# Side-chain replacements in a minibinder against a Rhodococcus WXG100 protein

Target, a WXG100 family type VII secretion protein from Rhodococcus: MSDDTRSVRALVVESHQMAEYAAFVRATADALSSGMTKVDRHIEGLLDSWRGPAATAYREGWNDFHSGAVAVAGALVRMGDLLNEAGVAYSDTDQANARPHSSLNL

Starting minibinder, 65 residues: MDKKEIIENIEKNKEYVLEMGKIVEKLAKSKEFSEFLKDAFKKFKKDVDKFVKEQQEIIDELKKQ

The predicted pose of the binder on its target:
Amino acid sequence: MSDDTRSVRALVVESHQMAEYAAFVRATADALSSGMTKVDRHIEGLLDSWRGPAATAYREGWNDFHSGAVAVAGALVRMGDLLNEAGVAYSDTDQANARPHSSLNL
Amino acid sequence: MDKKEIIENIEKNKEYVLEMGKIVEKLAKSKEFSEFLKDAFKKFKKDVDKFVKEQQEIIDELKKQ
């Protein structure tokens, strides 16, 4: 019985912390995406007027980095979504037995 | 665009990428994230360092011309 009372309090605290983690994770993904967009624009402007083997190497290096950064930002967005869904589940709804399982795609 | 402007643009882009690395490094040290995410963040930081090194090599080569 006393375990049940403490378990409910722990679940409410965990739900609130999950929402805070989700917000932090999403803000980080947005900052990465914004930074990548800024650099991409600068590189495209640079490569309008700069040609040659060094310019080709520069574009290829950026494309490789950009692909990895997009993957990280995407993973952070998905993690934020899953953390938010877990927090909603702890808030309890009458729909528990019909819930989609999208939160299991980590 | 002249060589000086090219180098200045590469330096600025290098600074932006270094800032992204700092943001991710804070995540890699955080206790809140799973081991899975920490490994991905550490790999991203290595990718930042590699890109920055490649940019400096391009700058150095341009200065020799």
């Amino acid at each position: 019985m006393s375990d049940d009372t403490r378990s409910v309090r722990a679940l409410v605290v965990e739900s609130h912390q999950m929402a805070e983690y989700a917000a932090f994770v999403r803000a980080t993904a947005d900052a990465l995406s914004s930074g990548m967009t800024k650099v991409d624009r600068h590189i495209e402007g640079l490569l309008d007027s700069w040609r040659g083997p060094a310019a080709t190497a520069y574009r290829e290096g950026w494309n490789d980095f950009h692909s990895g950064a997009v993957a990280v930002a995407g993973a952070l967005v998905r993690m934020g979504d899953l953390l938010n869904e877990a927090g909603v589940a702890y808030s309890d709804t009458d729909q528990a037995n019909a819930r989609p399982h999208s939160s299991l795609n980590l | 665009m002249d060589k000086k402007e090219i180098i200045e643009n590469i330096e600025k882009n290098k600074e932006y990428v270094l800032e992204m690395g700092k943001i991710v490094e804070k995540l890699a040290k955080s206790k809140e994230f799973s081991e899975f995410l920490k490994d991905a963040f550490k790999k991203f930081k290595k990718d930042v360092d590699k890109f920055v090194k490649e940019q400096q090599e391009i700058i150095d080569e341009l200065k020799k011309q």

The site ran along the target's helices and was largely hydrophobic, with Tyr21, Phe24 and Met79 at one end, Leu32 and Phe65 in the middle, and Leu46, Trp50 and Tyr58 at the other. Target Lys38 and His42 added polar groups. The binder laid two helices and their connecting loop against this surface.

All structures, and all verdicts on whether a replacement helped, hurt or made no difference, were computed rather than measured.

## L62R

With L62R, predicted affinity fell below that of the starting design. Binder Leu62, near the end of helix 2, had rested against target Trp50. A charged arginine may have suited that spot less well, but the mutant could not be placed reliably on the target, so its contacts were unknown.

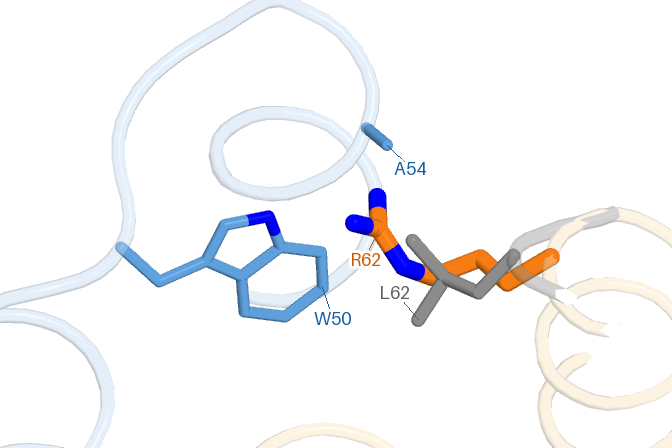
L62R beside target Trp50 and Ala54, with the old side chain in gray, the new one in orange and target residues in blue. Each close-up shows one of several predicted models, with close polar atoms joined by dashes; the description keeps to bonds found in a majority of the models.

## V17K+F51M

The V17K+F51M mutant was a poorer predicted binder than the starting design. Binder Val17 in helix 1 had touched target Phe65, while Phe51 in helix 2 had covered target Gly61, Trp62 and Phe65. The mutant gave no trustworthy model of the complex. Either adding a charge or removing a ring could have disturbed this hydrophobic patch.

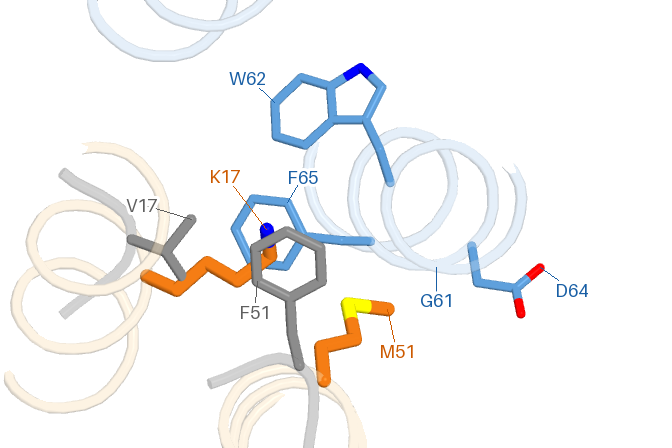
V17K+F51M with target Gly61, Trp62, Asp64 and Phe65.

## Y16E

Y16E increased predicted affinity over the starting design. In binder helix 1, Tyr16 had lain against target Val39 and His42. Glutamate still touched Val39 and formed a salt bridge with target Lys38. Pairing opposite charges probably explained the gain, although binder Phe41 lost contact with target Leu76. This mutant became the best design so far.

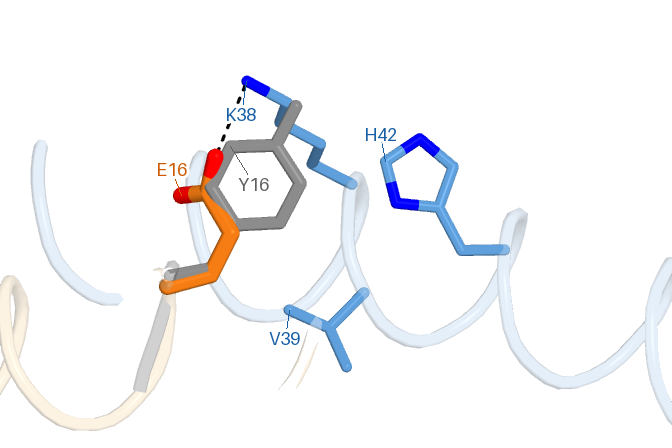
Y16E with target Lys38, Val39 and His42.

## V24F

Computed binding went up when V24F was added. Binder Val24 in helix 1 had reached only target Leu32, whereas phenylalanine also reached Thr28, suggesting that the ring filled the space better. Other contacts shifted: binder Val17 met target Val39, and binder Asn13 lost its hydrogen bond to target His42. V24F was carried forward with Y16E.

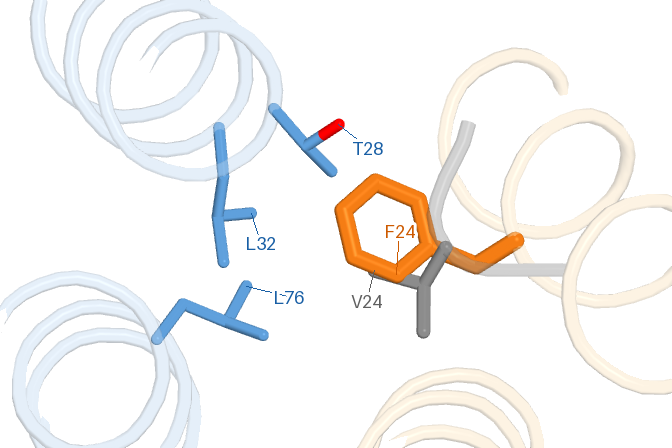
V24F with target Thr28, Leu32 and Leu76.

## E32S

E32S left predicted affinity about level with the best design so far. Glu32 in the binder's loop had only grazed target Tyr21, and serine made a backbone hydrogen bond to that residue. The exchange brought no evident benefit and was not kept.

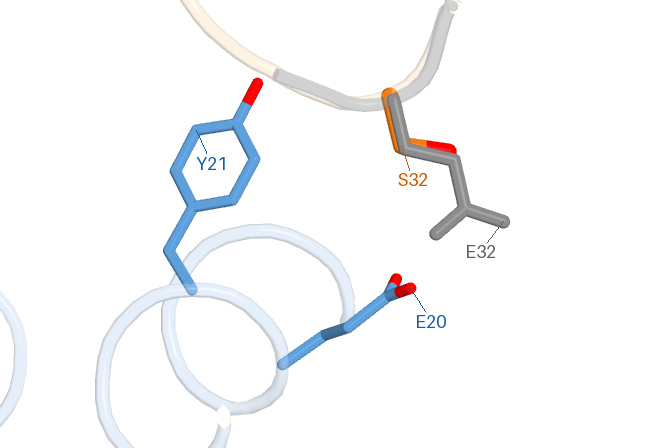
E32S with target Glu20 and Tyr21.

## A40G

The modelled interaction got weaker with A40G, which was dropped. Both alanine and glycine at this position in binder helix 2 made only marginal contact with target Val72, but binder Leu37 lost its contact with target Val25. Glycine makes a backbone more flexible and may have loosened the helix.

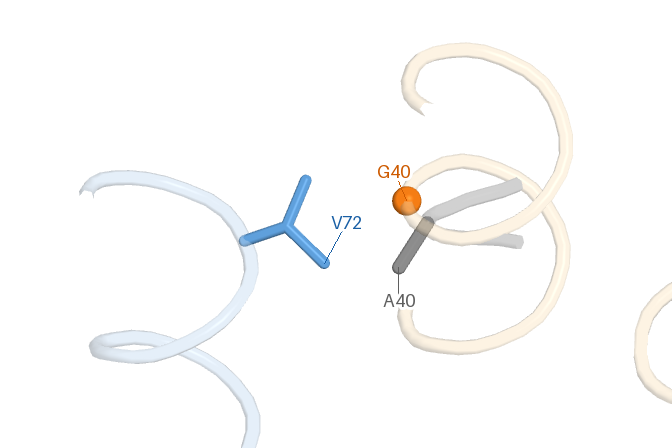
A40G with target Val72.

## F24K+E32Q

Predicted affinity fell sharply with F24K+E32Q, and the pair was discarded. Binder Phe24 had covered target Thr28 and Leu32, and binder Glu32 had brushed target Tyr21. Neither new residue held a lasting contact. Since position 32 had tolerated serine, a charge in place of the hydrophobic ring was the likelier cause, though F24K was not tested alone.

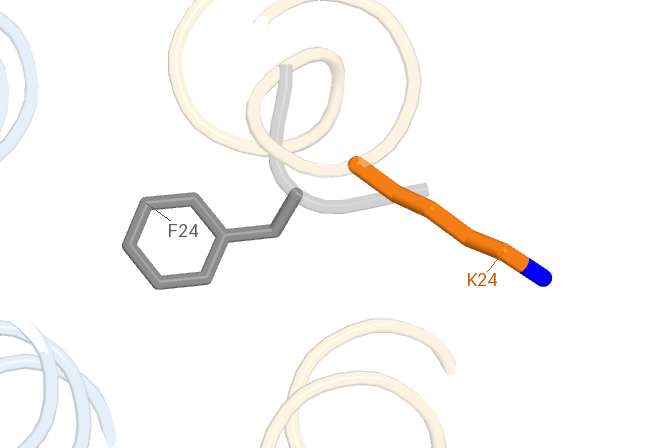
F24K, with the old binder superimposed on the new pose and no target residue near enough to draw.

## N13H

N13H produced a much poorer predicted binder and was rejected. Binder Asn13 in helix 1 had touched target Val39 and Ile43 and hydrogen-bonded to Tyr58. Histidine preserved these interactions and added packing against target His42 and Tyr58, while binder Leu37 left target Val25. The contacts did not explain so large a loss, though the ring may have been too bulky.

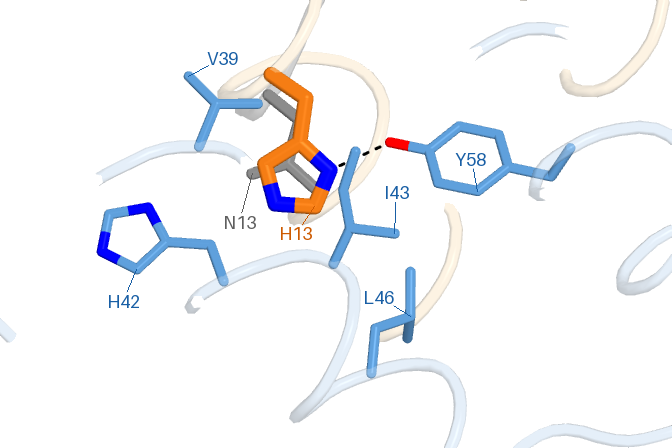
N13H with target Val39, His42, Ile43, Leu46 and Tyr58.

## N13D+F36K

With N13D+F36K, predicted affinity rose. Binder Asp13 retained the asparagine's contacts and also touched and hydrogen-bonded to target His42, as did binder Asn9. In helix 2, binder Lys36 lay against target Met79, as Phe36 had, and binder Phe24 now reached target Leu76.

Aspartate matches asparagine in size and is a strong hydrogen-bond acceptor, which plausibly suited target His42 and Tyr58. Neither replacement was tested alone, however, so the credit could not be divided. Both joined Y16E and V24F in the best design so far.

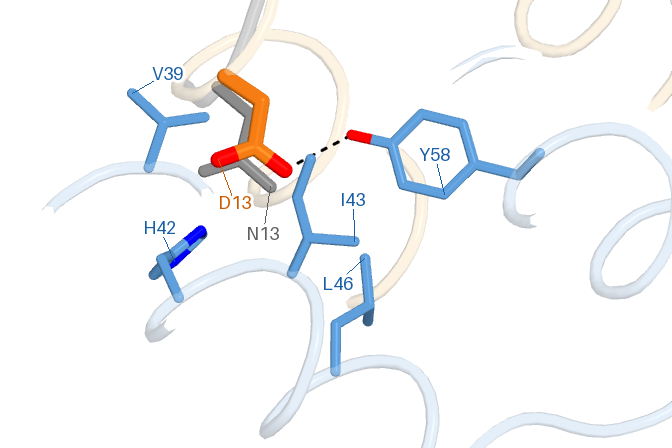
N13D with target Val39, His42, Ile43, Leu46 and Tyr58.

## F33L

Computed binding went down steeply with F33L, which was set aside. Phe33 in the binder's loop had nestled against target Tyr21 and Phe24, but leucine merely skimmed Tyr21. That tyrosine also lost its backbone hydrogen bond with binder Ser34 and its contact with binder Leu37, suggesting that the loop sat differently.

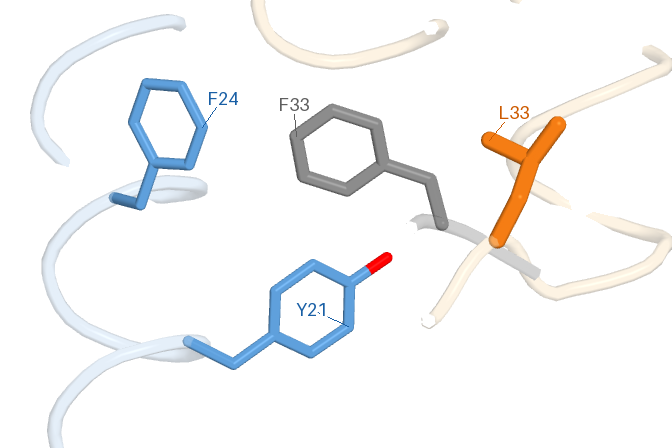
F33L with target Tyr21 and Phe24.

## F33K

F33K scarcely changed predicted affinity and was not adopted. Lysine gave up the ring's contacts with target Tyr21 and Phe24 and found no stable partner. Elsewhere, binder Phe24 left target Thr28 and Leu32, while binder Met20 met target Phe65. Loss of the ring alone therefore could not account for the F33L result, and the contacts left it unclear why lysine was tolerated.

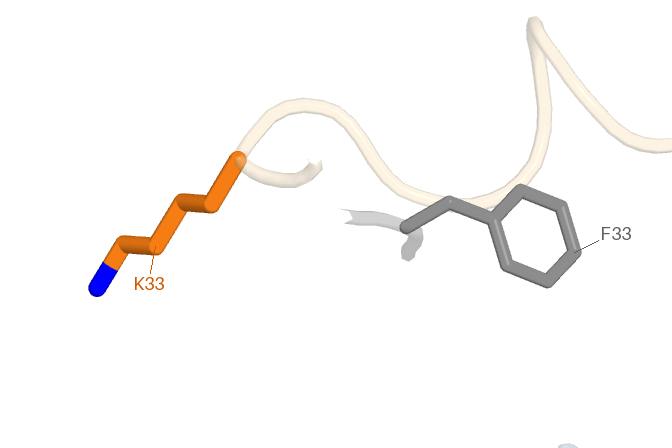
F33K, with the old binder overlaid on the new pose and no target residue close enough to show.

## S30E+Q55S

The modelled interaction was about as strong with S30E+Q55S as without it. Ser30 in the binder's loop had lacked a consistent contact, whereas glutamate reached target Phe24. In binder helix 2, serine lost most of Gln55's contact with target Tyr58. Binder Phe24 and Phe33 also shed contacts, and the pair was not kept.

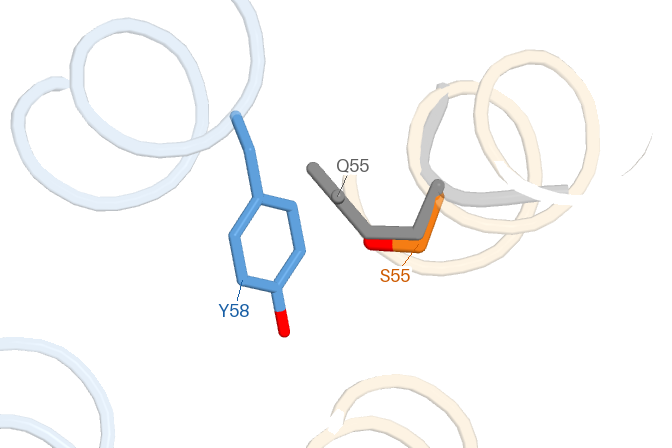
Q55S with target Tyr58.

## N9K

Predicted affinity decreased with N9K, so asparagine stayed. Lysine at this position in binder helix 1 still touched target His42 and Leu46 but lacked Asn9's hydrogen bond to His42. That loss may have mattered, as may the new positive charge. Binder Ser34 and Leu37 also parted from target Tyr21.

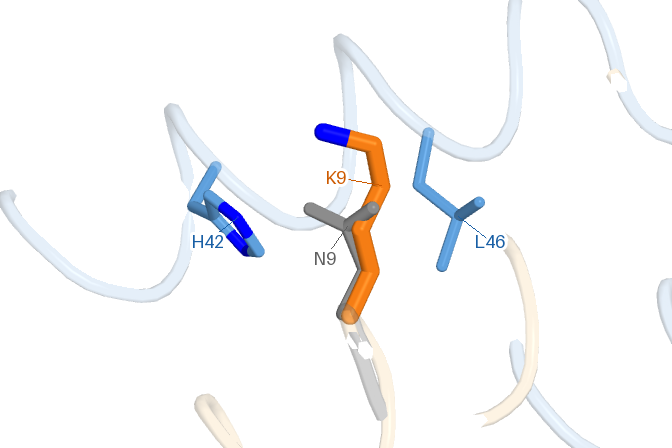
N9K with target His42 and Leu46.

## I6M

The I6M mutant was a poorer predicted binder than the best design so far. Both side chains reached target Trp50 from binder helix 1, so the local contact offered no explanation. Farther away, binder Ser34 and Leu37 lost hold of target Tyr21, and Leu37 also left target Val25, perhaps because the binder had shifted. Isoleucine was retained.

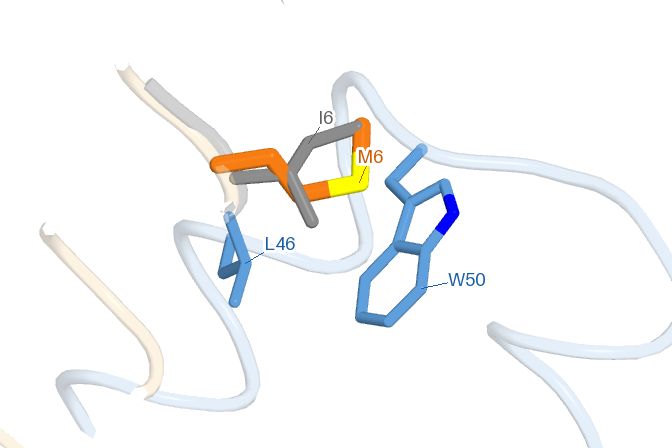
I6M with target Leu46 and Trp50.

## K36P

Computed binding held roughly steady with K36P, which was not taken forward. Proline kept only a trace of binder Lys36's contact with target Met79, suggesting that this contact contributed little. The position lay near the start of helix 2, where proline is usually less disruptive than in mid-helix.

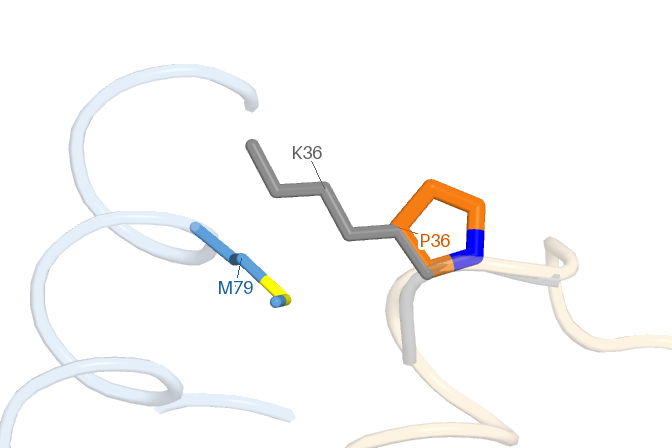
K36P with target Met79.

## Q55S

On its own, Q55S left predicted affinity essentially unchanged. The shorter side chain in binder helix 2 hardly reached target Tyr58, but binder Asp13 gained packing against that ring, possibly in compensation. Glutamine remained in place.

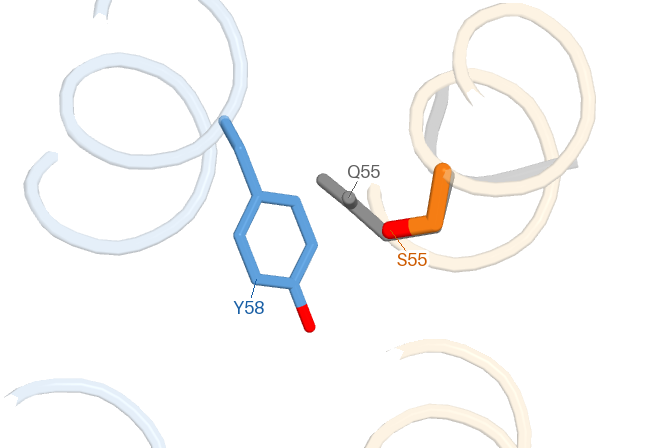
Q55S beside target Tyr58.

## K29S

K29S made little difference to the modelled interaction and was not kept. At the end of binder helix 1, neither lysine nor serine maintained contact with the target, consistent with a position outside the interface.

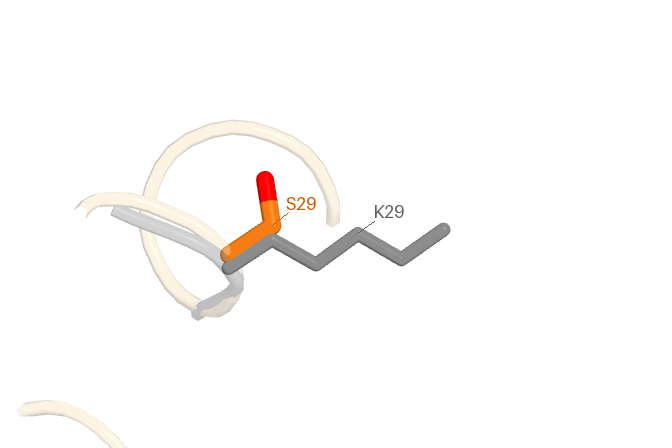
K29S, with no target residue near enough to draw.

## The resulting design

The best design overall carried N13D+Y16E+V24F+F36K. It was a far better predicted binder than the starting design, and its interface was modelled with confidence.

Final sequence: MDKKEIIENIEKDKEEVLEMGKIFEKLAKSKEFSEKLKDAFKKFKKDVDKFVKEQQEIIDELKKQ

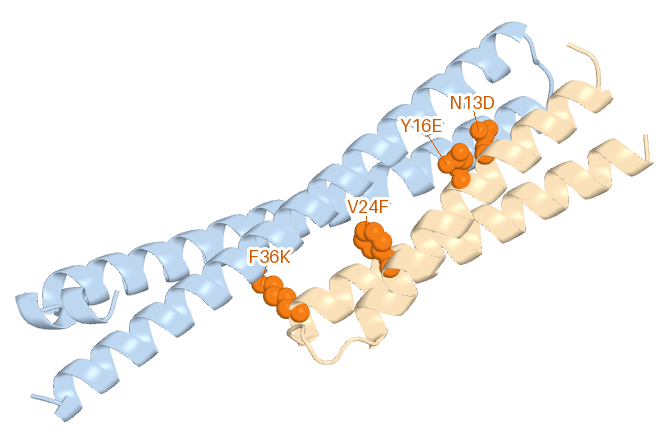
The whole final complex, with the target in pale blue, the binder in pale orange and the side chains of N13D+Y16E+V24F+F36K as orange spheres.

## What the predictions favored

The predictions favored a hydrophobic center. Binder Val17, Phe44, Val48 and Phe51 gathered around target Phe65, and a large aromatic residue at binder position 24 covered target Thr28, Leu32 and Leu76. Toward one end, binder Ile6 and Ile10 met target Trp50, and at the other, binder Phe33 and Leu37 met target Tyr21. Several of these were never varied, so their roles rested on modelled contacts alone.

Along binder helix 1, the favored polar residues were Glu16 opposite target Lys38, and compact hydrogen-bonding side chains near target His42: Asn9, and Asp13, which arrived together with Lys36. Binder positions 29, 30, 32, 36 and 55 tolerated the replacements tried, apart from the unresolved case of E32Q.

The predictions argued against histidine at binder position 13, lysine at 9, methionine at 6, leucine at 33 and glycine at 40. They also disfavored trading hydrophobic residues for positive charges at position 62 and possibly at 17 and 24, where lysine was tested only alongside another replacement.